**Reading a designed interface on the toxin RelE**

The target is the addiction module toxin RelE, from bacteria.

Target sequence: MPQSERPLIWVGSSRRDLRGFPRQVRREIGQALFAAQQGETDPAAKPLKGFGGRFVVEIIADHADDTWRAVYTVRFPEAIYVLHAFQKKSKRRIVTPKKDMDLIHRRLAEAERLHRERQN

Starting minibinder, 67 residues: EKRFTIEALAEAIKKNKDAREAFAKILKKNGLPFDPKGLKDFSEDDLEFYLEFFFDDDDLKELIKAI

Backbone model:
Amino acid sequence: MPQSERPLIWVGSSRRDLRGFPRQVRREIGQALFAAQQGETDPAAKPLKGFGGRFVVEIIADHADDTWRAVYTVRFPEAIYVLHAFQKKSKRRIVTPKKDMDLIHRRLAEAERLHRERQN
Amino acid sequence: EKRFTIEALAEAIKKNKDAREAFAKILKKNGLPFDPKGLKDFSEDDLEFYLEFFFDDDDLKELIKAI
């Protein structure tokens, strides 16, 4: 039976940034985004700390000595908003850099604005 | 050989069963097990994302043959 899917909405440059990732990383992130569209959570996806709940989620993909992240939110029922995609060159720390956290906060606010526009 | 924009391919996938089956087959070999029947419900923007990020030139040629 066909199932209605929550579409992806790409905030800011998130789609373009993801395009620059290695093919294996894009495949893993795409798999997790597909799961999110189905209302599921891929094993590589976990809540991002600092957003007061479980609605902002990061996908973590390792490739070589680098880590790539994609962040999306399920807070708004009509779509999966992809907020940010970035590379983290650090094998010691799992903490998201402040620069990226600040951008995610700004893009979550943008996602809320887009959500309100779609309700009209 | 036919020329197709990514946008035209996404539209064809929504309209054409053979295109949906080819799309799903190609993505399955890339680790994305799409159900062909459910692809009618995907937005064209989402289909464009998957086409842009997971199809090389040979994959696109294979999809175009199904249209």

Everything said here about structure, contacts or binding comes out of a computer model, and none of it has been measured in an experiment.

The first design makes two substitutions in the starting binder, which serves as the first template: asparagine 30 to lysine and phenylalanine 42 to methionine. In the template, Asn30 sits on the binder's second helix and hydrogen-bonds to the target's Arg27, while Phe42, in a loop, packs against the target's Glu5. The double change is a poorer predicted binder, so the template stays. The model no longer places either new side chain with confidence. One likely contributor is charge, since Lys30 brings a positive group toward an arginine, but the pair cannot be separated.

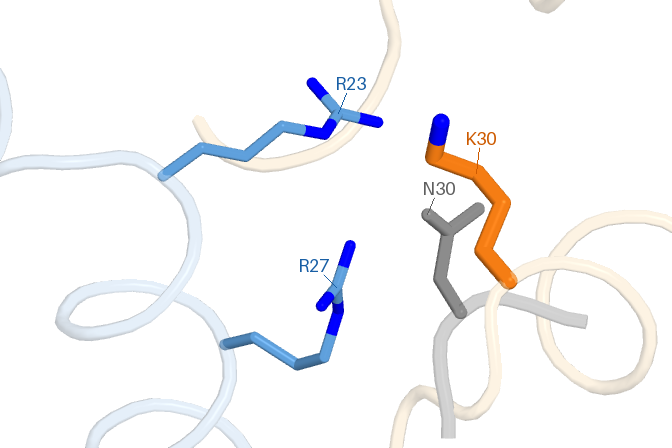
Asparagine 30 to lysine, with the old side chain in gray, the new one in orange and the target's Arg23 and Arg27 in blue. Throughout, dashed lines are the polar contacts of just the one model drawn; only those that persist from model to model count as bonds in the text.

The next design again changes asparagine 30, this time to glutamine, together with aspartate 41 to arginine. Asp41, on the third helix, only grazes the target's Pro2 and Ser4. This design is superior by the score and becomes the template. Residue 30 now hydrogen-bonds through its own backbone to the target's Gln31, and the bond to Arg27 is gone. Arg41 comes near the target's Gln3 and Glu5, and the binder's Asp35 now packs on Gln3. Having a positive side chain near Glu5 may help, though either substitution could be responsible.

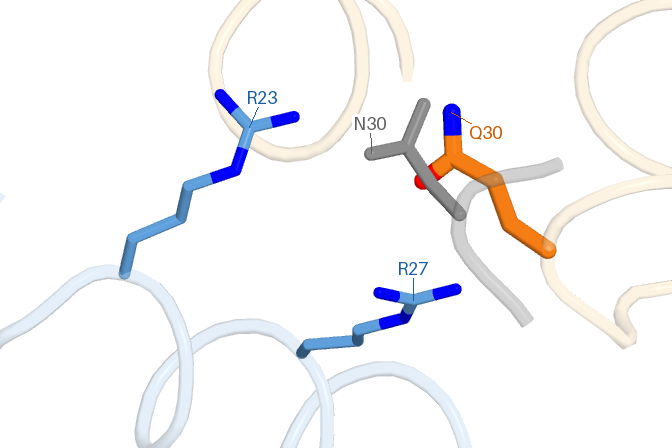
Asparagine 30 to glutamine, near the target's Arg23 and Arg27.

Four substitutions come next: arginine 41 to alanine, phenylalanine 42 to leucine, glutamate 52 to leucine and phenylalanine 53 to tyrosine. Arg41 lies near the target's Gln3 and Glu5, and Phe42 near its Gln37. On the fourth helix, Glu52 forms salt bridges with the target's Arg15 and Arg19, and Phe53 packs on Leu18, Arg19 and Arg26. Predicted binding is weaker, and the template is kept. Ala41 and Leu42 do find contacts, with the target's Glu5 and Phe34 respectively, and Tyr53 keeps its packing while its side chain bonds to the backbone of Arg15. Leu52, however, merely skirts Arg15. Losing the acid that faced two arginines is a plausible cost, but four changes at once leave it unproven.

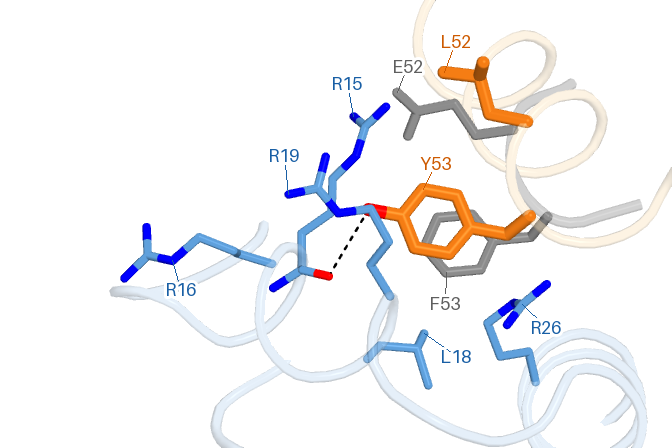
Phenylalanine 53 to tyrosine and glutamate 52 to leucine, with the target's Arg15, Arg16, Leu18, Arg19 and Arg26.

The following design pairs phenylalanine 49 to tryptophan with aspartate 56 to lysine. Phe49, on the fourth helix, packs against the target's Leu8, Trp10 and Gly30. Asp56, in a loop, passes close to the target's Arg23. The result is a large predicted loss, and the template is unchanged. Neither new residue has a reliable position in the model. Tryptophan may be too bulky for this spot, and lysine puts a like charge near an arginine; the design cannot say which matters more.

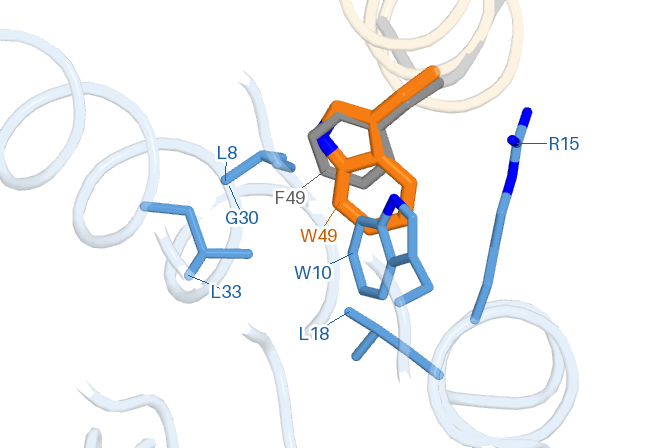
Phenylalanine 49 to tryptophan, among the target's Leu8, Trp10, Arg15, Leu18, Gly30 and Leu33.

A single substitution follows: phenylalanine 53 to glutamate. In the template this ring rests on the target's Leu18, Arg19 and Arg26. The change is predicted to impair binding severely, and it is not carried forward. The modelled complex loses its confident arrangement. Since nothing else was altered, the loss belongs to this position: a charged group probably cannot replace a greasy one beside Leu18, even with arginines nearby.

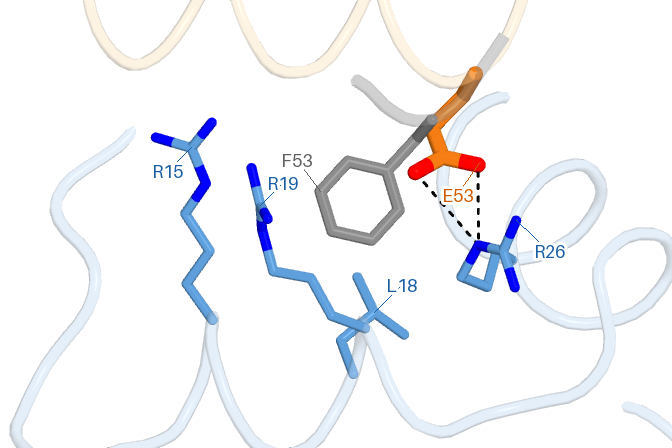
Phenylalanine 53 to glutamate, facing the target's Arg15, Leu18, Arg19 and Arg26.

Position 53 changes again, now phenylalanine to tyrosine, alongside aspartate 35 to glutamate. Phe53 has the packing just described, and Asp35, in a loop, packs on the target's Gln3. This design is inferior by the score, and the template holds. Tyr53 keeps all of the old packing and its side chain adds hydrogen bonds to the backbone of the target's Arg15 and Arg19, while Glu35 has no lasting contact with the target. These contacts do not explain the loss; a gain in hydrogen bonds is evidently no guarantee of a better prediction.

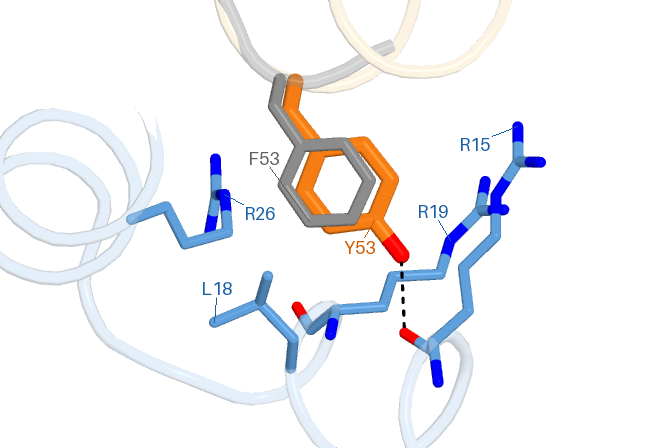
Phenylalanine 53 to tyrosine, beside the target's Arg15, Leu18, Arg19 and Arg26.

Next, glutamate 52 to leucine is tried alone. Glu52 forms salt bridges with the target's Arg15 and Arg19 and also packs on Arg19. The outcome is a predicted loss, and the glutamate stays in the template. Leu52 still packs on Arg19, and its backbone bonds to the target's Arg26. The binder's Glu48 even picks up a salt bridge with Arg15. That partial substitute seems not to make up for the missing charge at position 52.

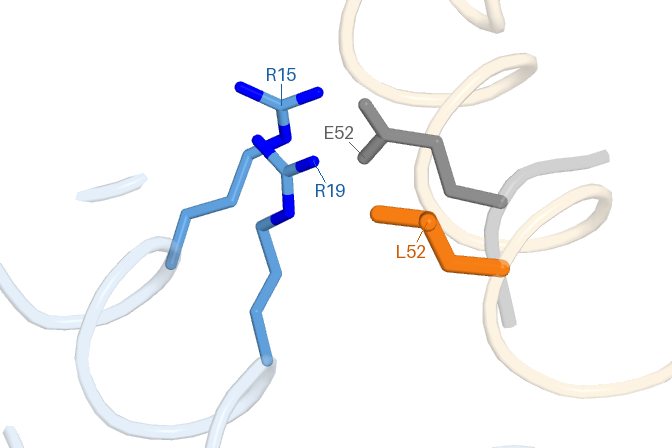
Glutamate 52 to leucine, near the target's Arg15 and Arg19.

Another design combines phenylalanine 34 to isoleucine with phenylalanine 55 to arginine. Phe34, in a loop, packs on the target's own Phe34, whereas the binder's Phe55 has no steady partner. This is a better predicted binder and the new template. Ile34 still packs on the target's Phe34, and Arg55 only brushes Arg23. Elsewhere, the binder's Phe42 now packs on the target's Phe34 and Gln37, although Phe53 gives up Leu18 and Arg19. Isoleucine is also hydrophobic, which probably explains why the contact at 34 survives, but the gain cannot be assigned to either change.

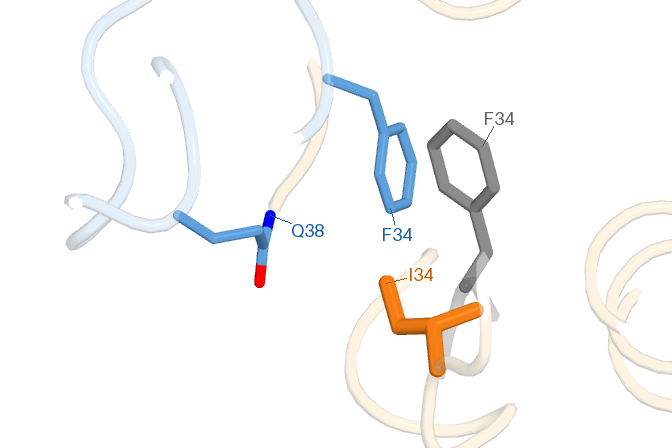
Phenylalanine 34 to isoleucine, next to the target's Phe34 and Gln38.

Glutamate 52 to methionine is the next single substitution, and once more the template's residue holds salt bridges to the target's Arg15 and Arg19. Predicted binding is weaker, so the glutamate remains. Met52 makes only slight contact with Arg15, and the binder's Phe53 loses its contacts with Arg27. A backbone bond between the binder's Arg41 and the target's Glu5 appears as well. As with leucine, the likeliest fault is an uncharged side chain opposite two arginines.

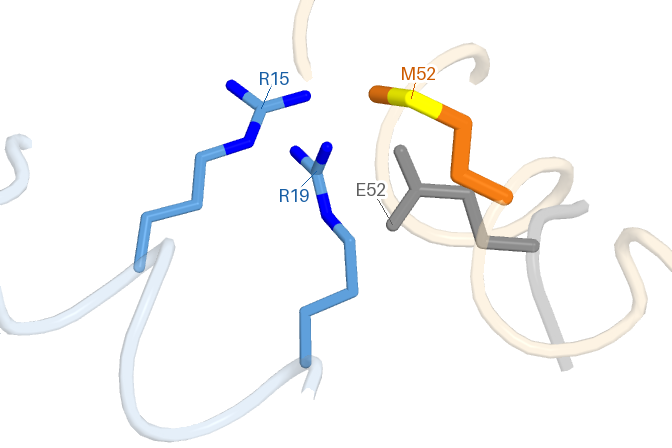
Glutamate 52 to methionine, with the target's Arg15 and Arg19.

The design after that substitutes phenylalanine 42 to glutamine and aspartate 46 to asparagine. Phe42 packs on the target's Glu5, Phe34 and Gln37. Asp46, on the fourth helix, packs on Leu8, and its side chain hydrogen-bonds to that residue's backbone and to Gln37. The pair is far inferior by the score, and the template is retained. The model has no trustworthy placement for either newcomer. Glutamine gives up an aromatic surface and asparagine gives up a negative charge; either loss, or both, could be to blame.

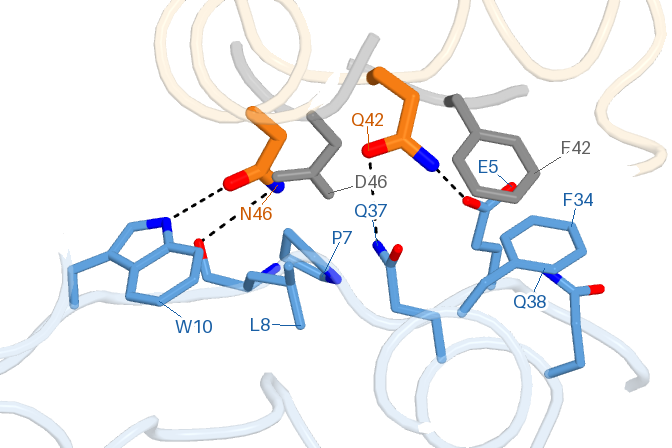
Aspartate 46 to asparagine and phenylalanine 42 to glutamine, around the target's Glu5, Pro7, Leu8, Trp10, Phe34, Gln37 and Gln38.

Four substitutions arrive together in the next design: leucine 27 to glutamine, glutamine 30 to glutamate, arginine 41 to tryptophan and phenylalanine 49 to tyrosine. Leu27, on the second helix, packs on the target's Phe34. Gln30 lies near Arg27 and Gln31, and Arg41 has a salt bridge with Glu5. Phe49 is buried among Leu8, Trp10, Arg15, Leu18, Gly30 and Leu33 of the target. The combination is a much poorer predicted binder and is dropped. No confident arrangement remains. Adding polarity at two hydrophobic contacts, 27 and 49, is a reasonable suspect, but no single change can be blamed.

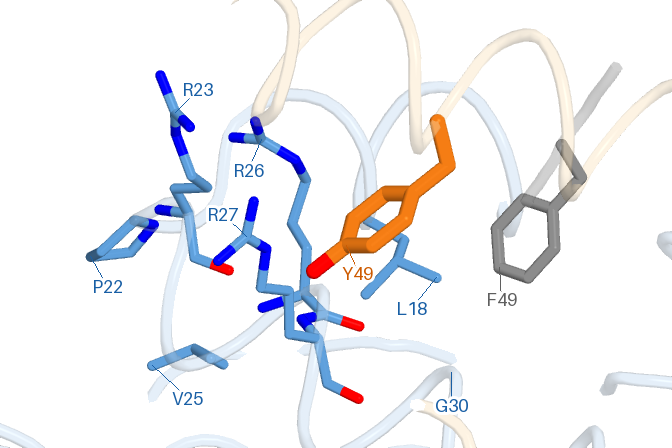
Phenylalanine 49 to tyrosine, laid onto the earlier design's pose, with the target's Leu18, Arg26, Arg27 and Gly30 among the residues drawn.

Leucine 27 changes again, to glutamate, along with tyrosine 50 to asparagine. Leu27 touches the target's Phe34. Tyr50 packs on Gly30 and Phe34, and its side chain hydrogen-bonds to the backbone of Phe34 and to Gln37. A large predicted loss follows, and the template stands. The model loses its hold on the complex. A charge facing an aromatic ring and the removal of another aromatic ring both look unfavorable, with their shares unknown.

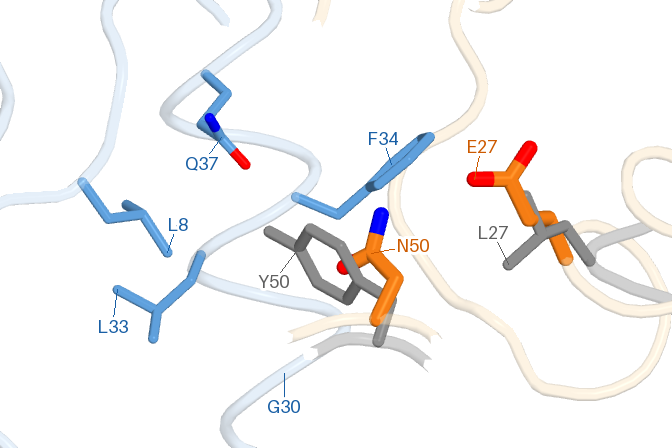
Tyrosine 50 to asparagine and leucine 27 to glutamate, laid onto the earlier design's pose, with the target's Leu8, Gly30, Leu33, Phe34 and Gln37.

Now phenylalanine 42 goes to leucine and glutamate 52 to serine. Phe42 packs on the target's Glu5, Phe34 and Gln37, and Glu52 bridges to Arg15 and Arg19. Predicted binding is far weaker, and neither change is kept. Leu42 holds on to Glu5 and Phe34 but not Gln37, while Ser52 is left with a faint contact to Arg26. The missing negative charge at 52 is the clearer deficit, although the smaller residue at 42 may contribute.

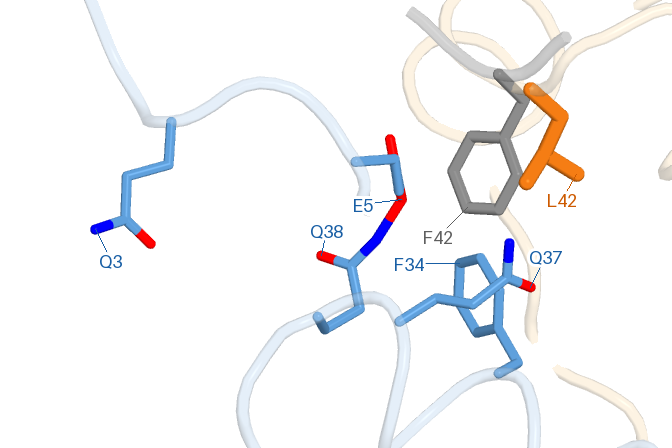
Phenylalanine 42 to leucine, near the target's Gln3, Glu5, Phe34, Gln37 and Gln38.

The same phenylalanine 42 is next replaced by alanine, with serine 43 to leucine beside it. Phe42 has the three contacts just named; Ser43 has no steady one. The design is predicted to impair binding greatly, and the template carries on. Neither residue is confidently placed. Alanine is too small to replace the ring's contact surface, which probably matters, though the leucine at 43 may also play a part.

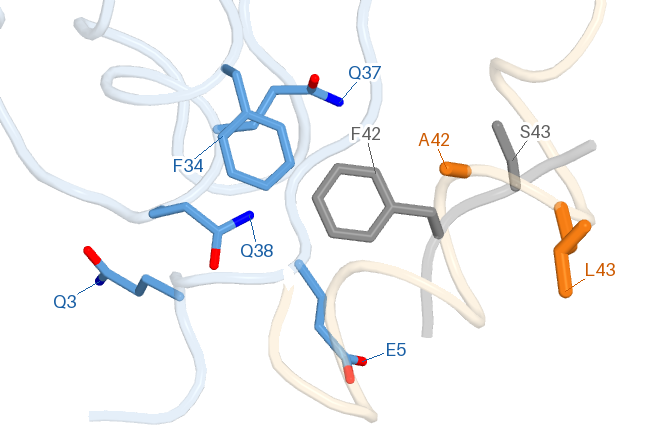
Phenylalanine 42 to alanine and serine 43 to leucine, with the target's Gln3, Glu5, Phe34, Gln37 and Gln38.

Glutamate 52 is then changed alone to aspartate, from a template in which it bridges to the target's Arg15 and Arg19. This is a predicted gain, and aspartate enters the template. Asp52 keeps the salt bridge with Arg19 and packs on it, but lets Arg15 go. Nearby, the binder's Phe53 now packs on Leu18 and Ile29. The negative charge is preserved on a shorter side chain, which may allow this closer packing.

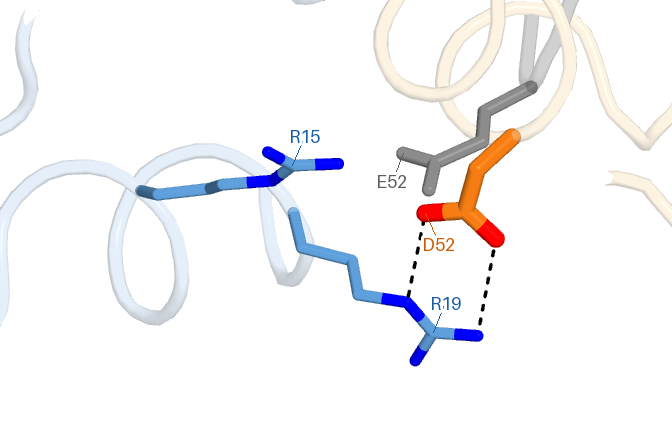
Glutamate 52 to aspartate, facing the target's Arg15 and Arg19.

Glycine 38 to asparagine and lysine 40 to alanine come next, both on the third helix and neither in steady contact with the target. The pair is inferior by the score, so the template is unchanged. The new residues touch nothing steadily either. At a distance, the binder's Gln30 gains a hydrogen bond to Arg27, and Arg55 loses its packing on Arg19. The contacts give no convincing reason for the result.

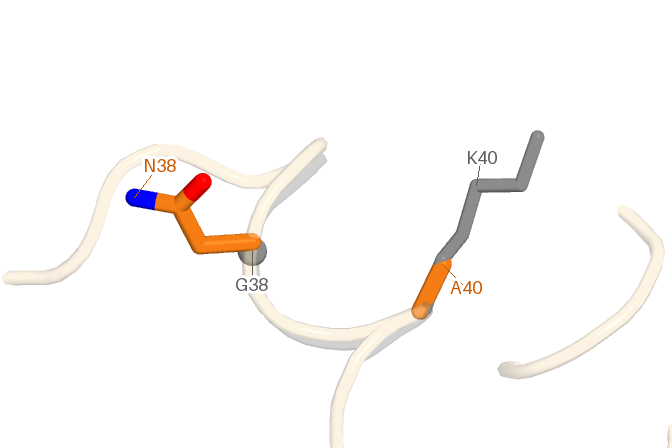
Glycine 38 to asparagine and lysine 40 to alanine, with no target residue close enough to be drawn.

A further design makes four substitutions: glutamate 21 to lysine, glutamine 30 to asparagine, proline 33 to lysine and phenylalanine 53 to valine. Glu21 has no steady contact, Gln30 bonds through its backbone to the target's Gln31, and Pro33 lies near Phe34. Phe53 packs on Leu18, Arg26, Ile29 and Gly30. The set is predicted to improve binding and becomes the template. Asn30 regains a hydrogen bond to Arg27 and keeps the backbone bond to Gln31. Val53 packs on Arg27, and the binder's Phe49 adds contacts with Leu18 and Gly30. Valine is smaller but still hydrophobic, which may be why it is tolerated; the gain belongs to the group.

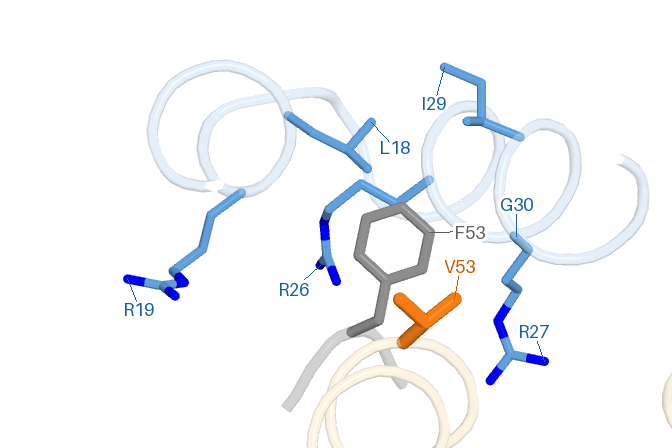
Phenylalanine 53 to valine, with the target's Leu18, Arg19, Arg26, Arg27, Ile29 and Gly30.

Glycine 38 to asparagine returns, now with phenylalanine 54 to isoleucine. Gly38 only grazes the target's Glu5, and Phe54, on the fourth helix, packs on Arg27, Gly30 and Gln31. The result is a better predicted binder, and both changes are kept. Asn38 hydrogen-bonds to Glu5 and packs on Glu5 and Phe34, whereas Ile54 barely reaches Arg27. Asparagine's polar side chain offers a bond that glycine cannot, a likely benefit, but the pair is not separated.

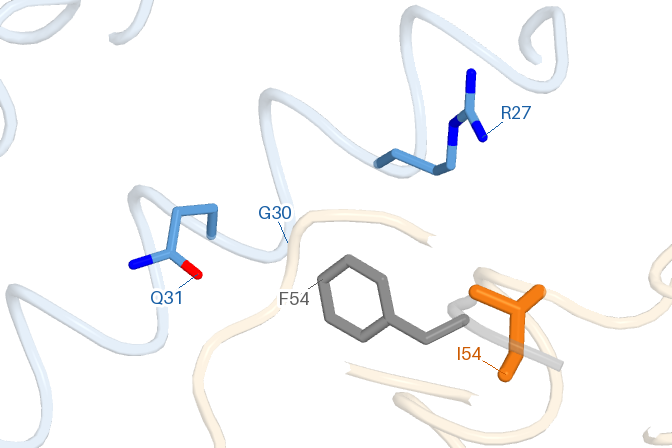
Phenylalanine 54 to isoleucine, near the target's Arg27, Gly30 and Gln31.

That last design is the overall best, and it is predicted to bind far more strongly than the starting binder. It differs from the start at positions 21, 33, 34, 38, 41, 52, 53, 54 and 55; position 30 has returned to asparagine.

Best design: EKRFTIEALAEAIKKNKDARKAFAKILKKNGLKIDPKNLKRFSEDDLEFYLDVIRDDDDLKELIKAI

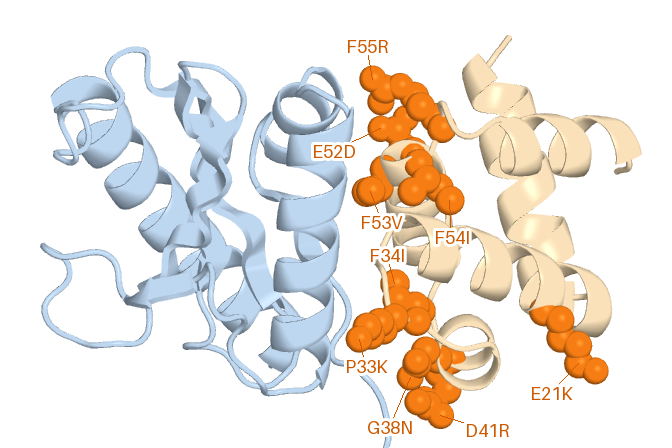
The whole complex, with the target in pale blue, the binder in pale orange and the side chains that differ from the start as orange spheres.

What, then, do the predictions favor against this target? The firmest lesson is at binder position 52, beside the target's Arg15 and Arg19. It wants an acid: leucine and methionine each lose on their own, and aspartate alone improves on glutamate. Position 53 wants a hydrophobic side chain. Glutamate alone is severely harmful, tyrosine loses in both of its combinations, and valine appears in a group that gains.

The remaining lessons rest on combined changes. Phe42 and Phe49 fill hydrophobic contacts, and every design that replaces either one loses. Leu27, Asp46 and Tyr50 also look worth keeping, with Asp46 and Tyr50 supplying hydrogen bonds as well as packing. Isoleucine serves at 34 and 54. Near the target's Glu5, arginine at 41 and asparagine at 38 make suitable polar partners, though asparagine 38 gains only in the second of its two pairings. At 30, a neutral polar residue suits the neighborhood of Arg27 and Gln31, while lysine and glutamate occur only in designs that lose.

The things to avoid are an uncharged residue at 52, a charge at 53, and trimming or polarizing the aromatic contacts at 42 and 49. Extra positive charge beside the target's arginines also deserves caution, though it is not ruled out: Arg55 lies near Arg26 in the best design, where its side chain also hydrogen-bonds to the backbone of Arg19.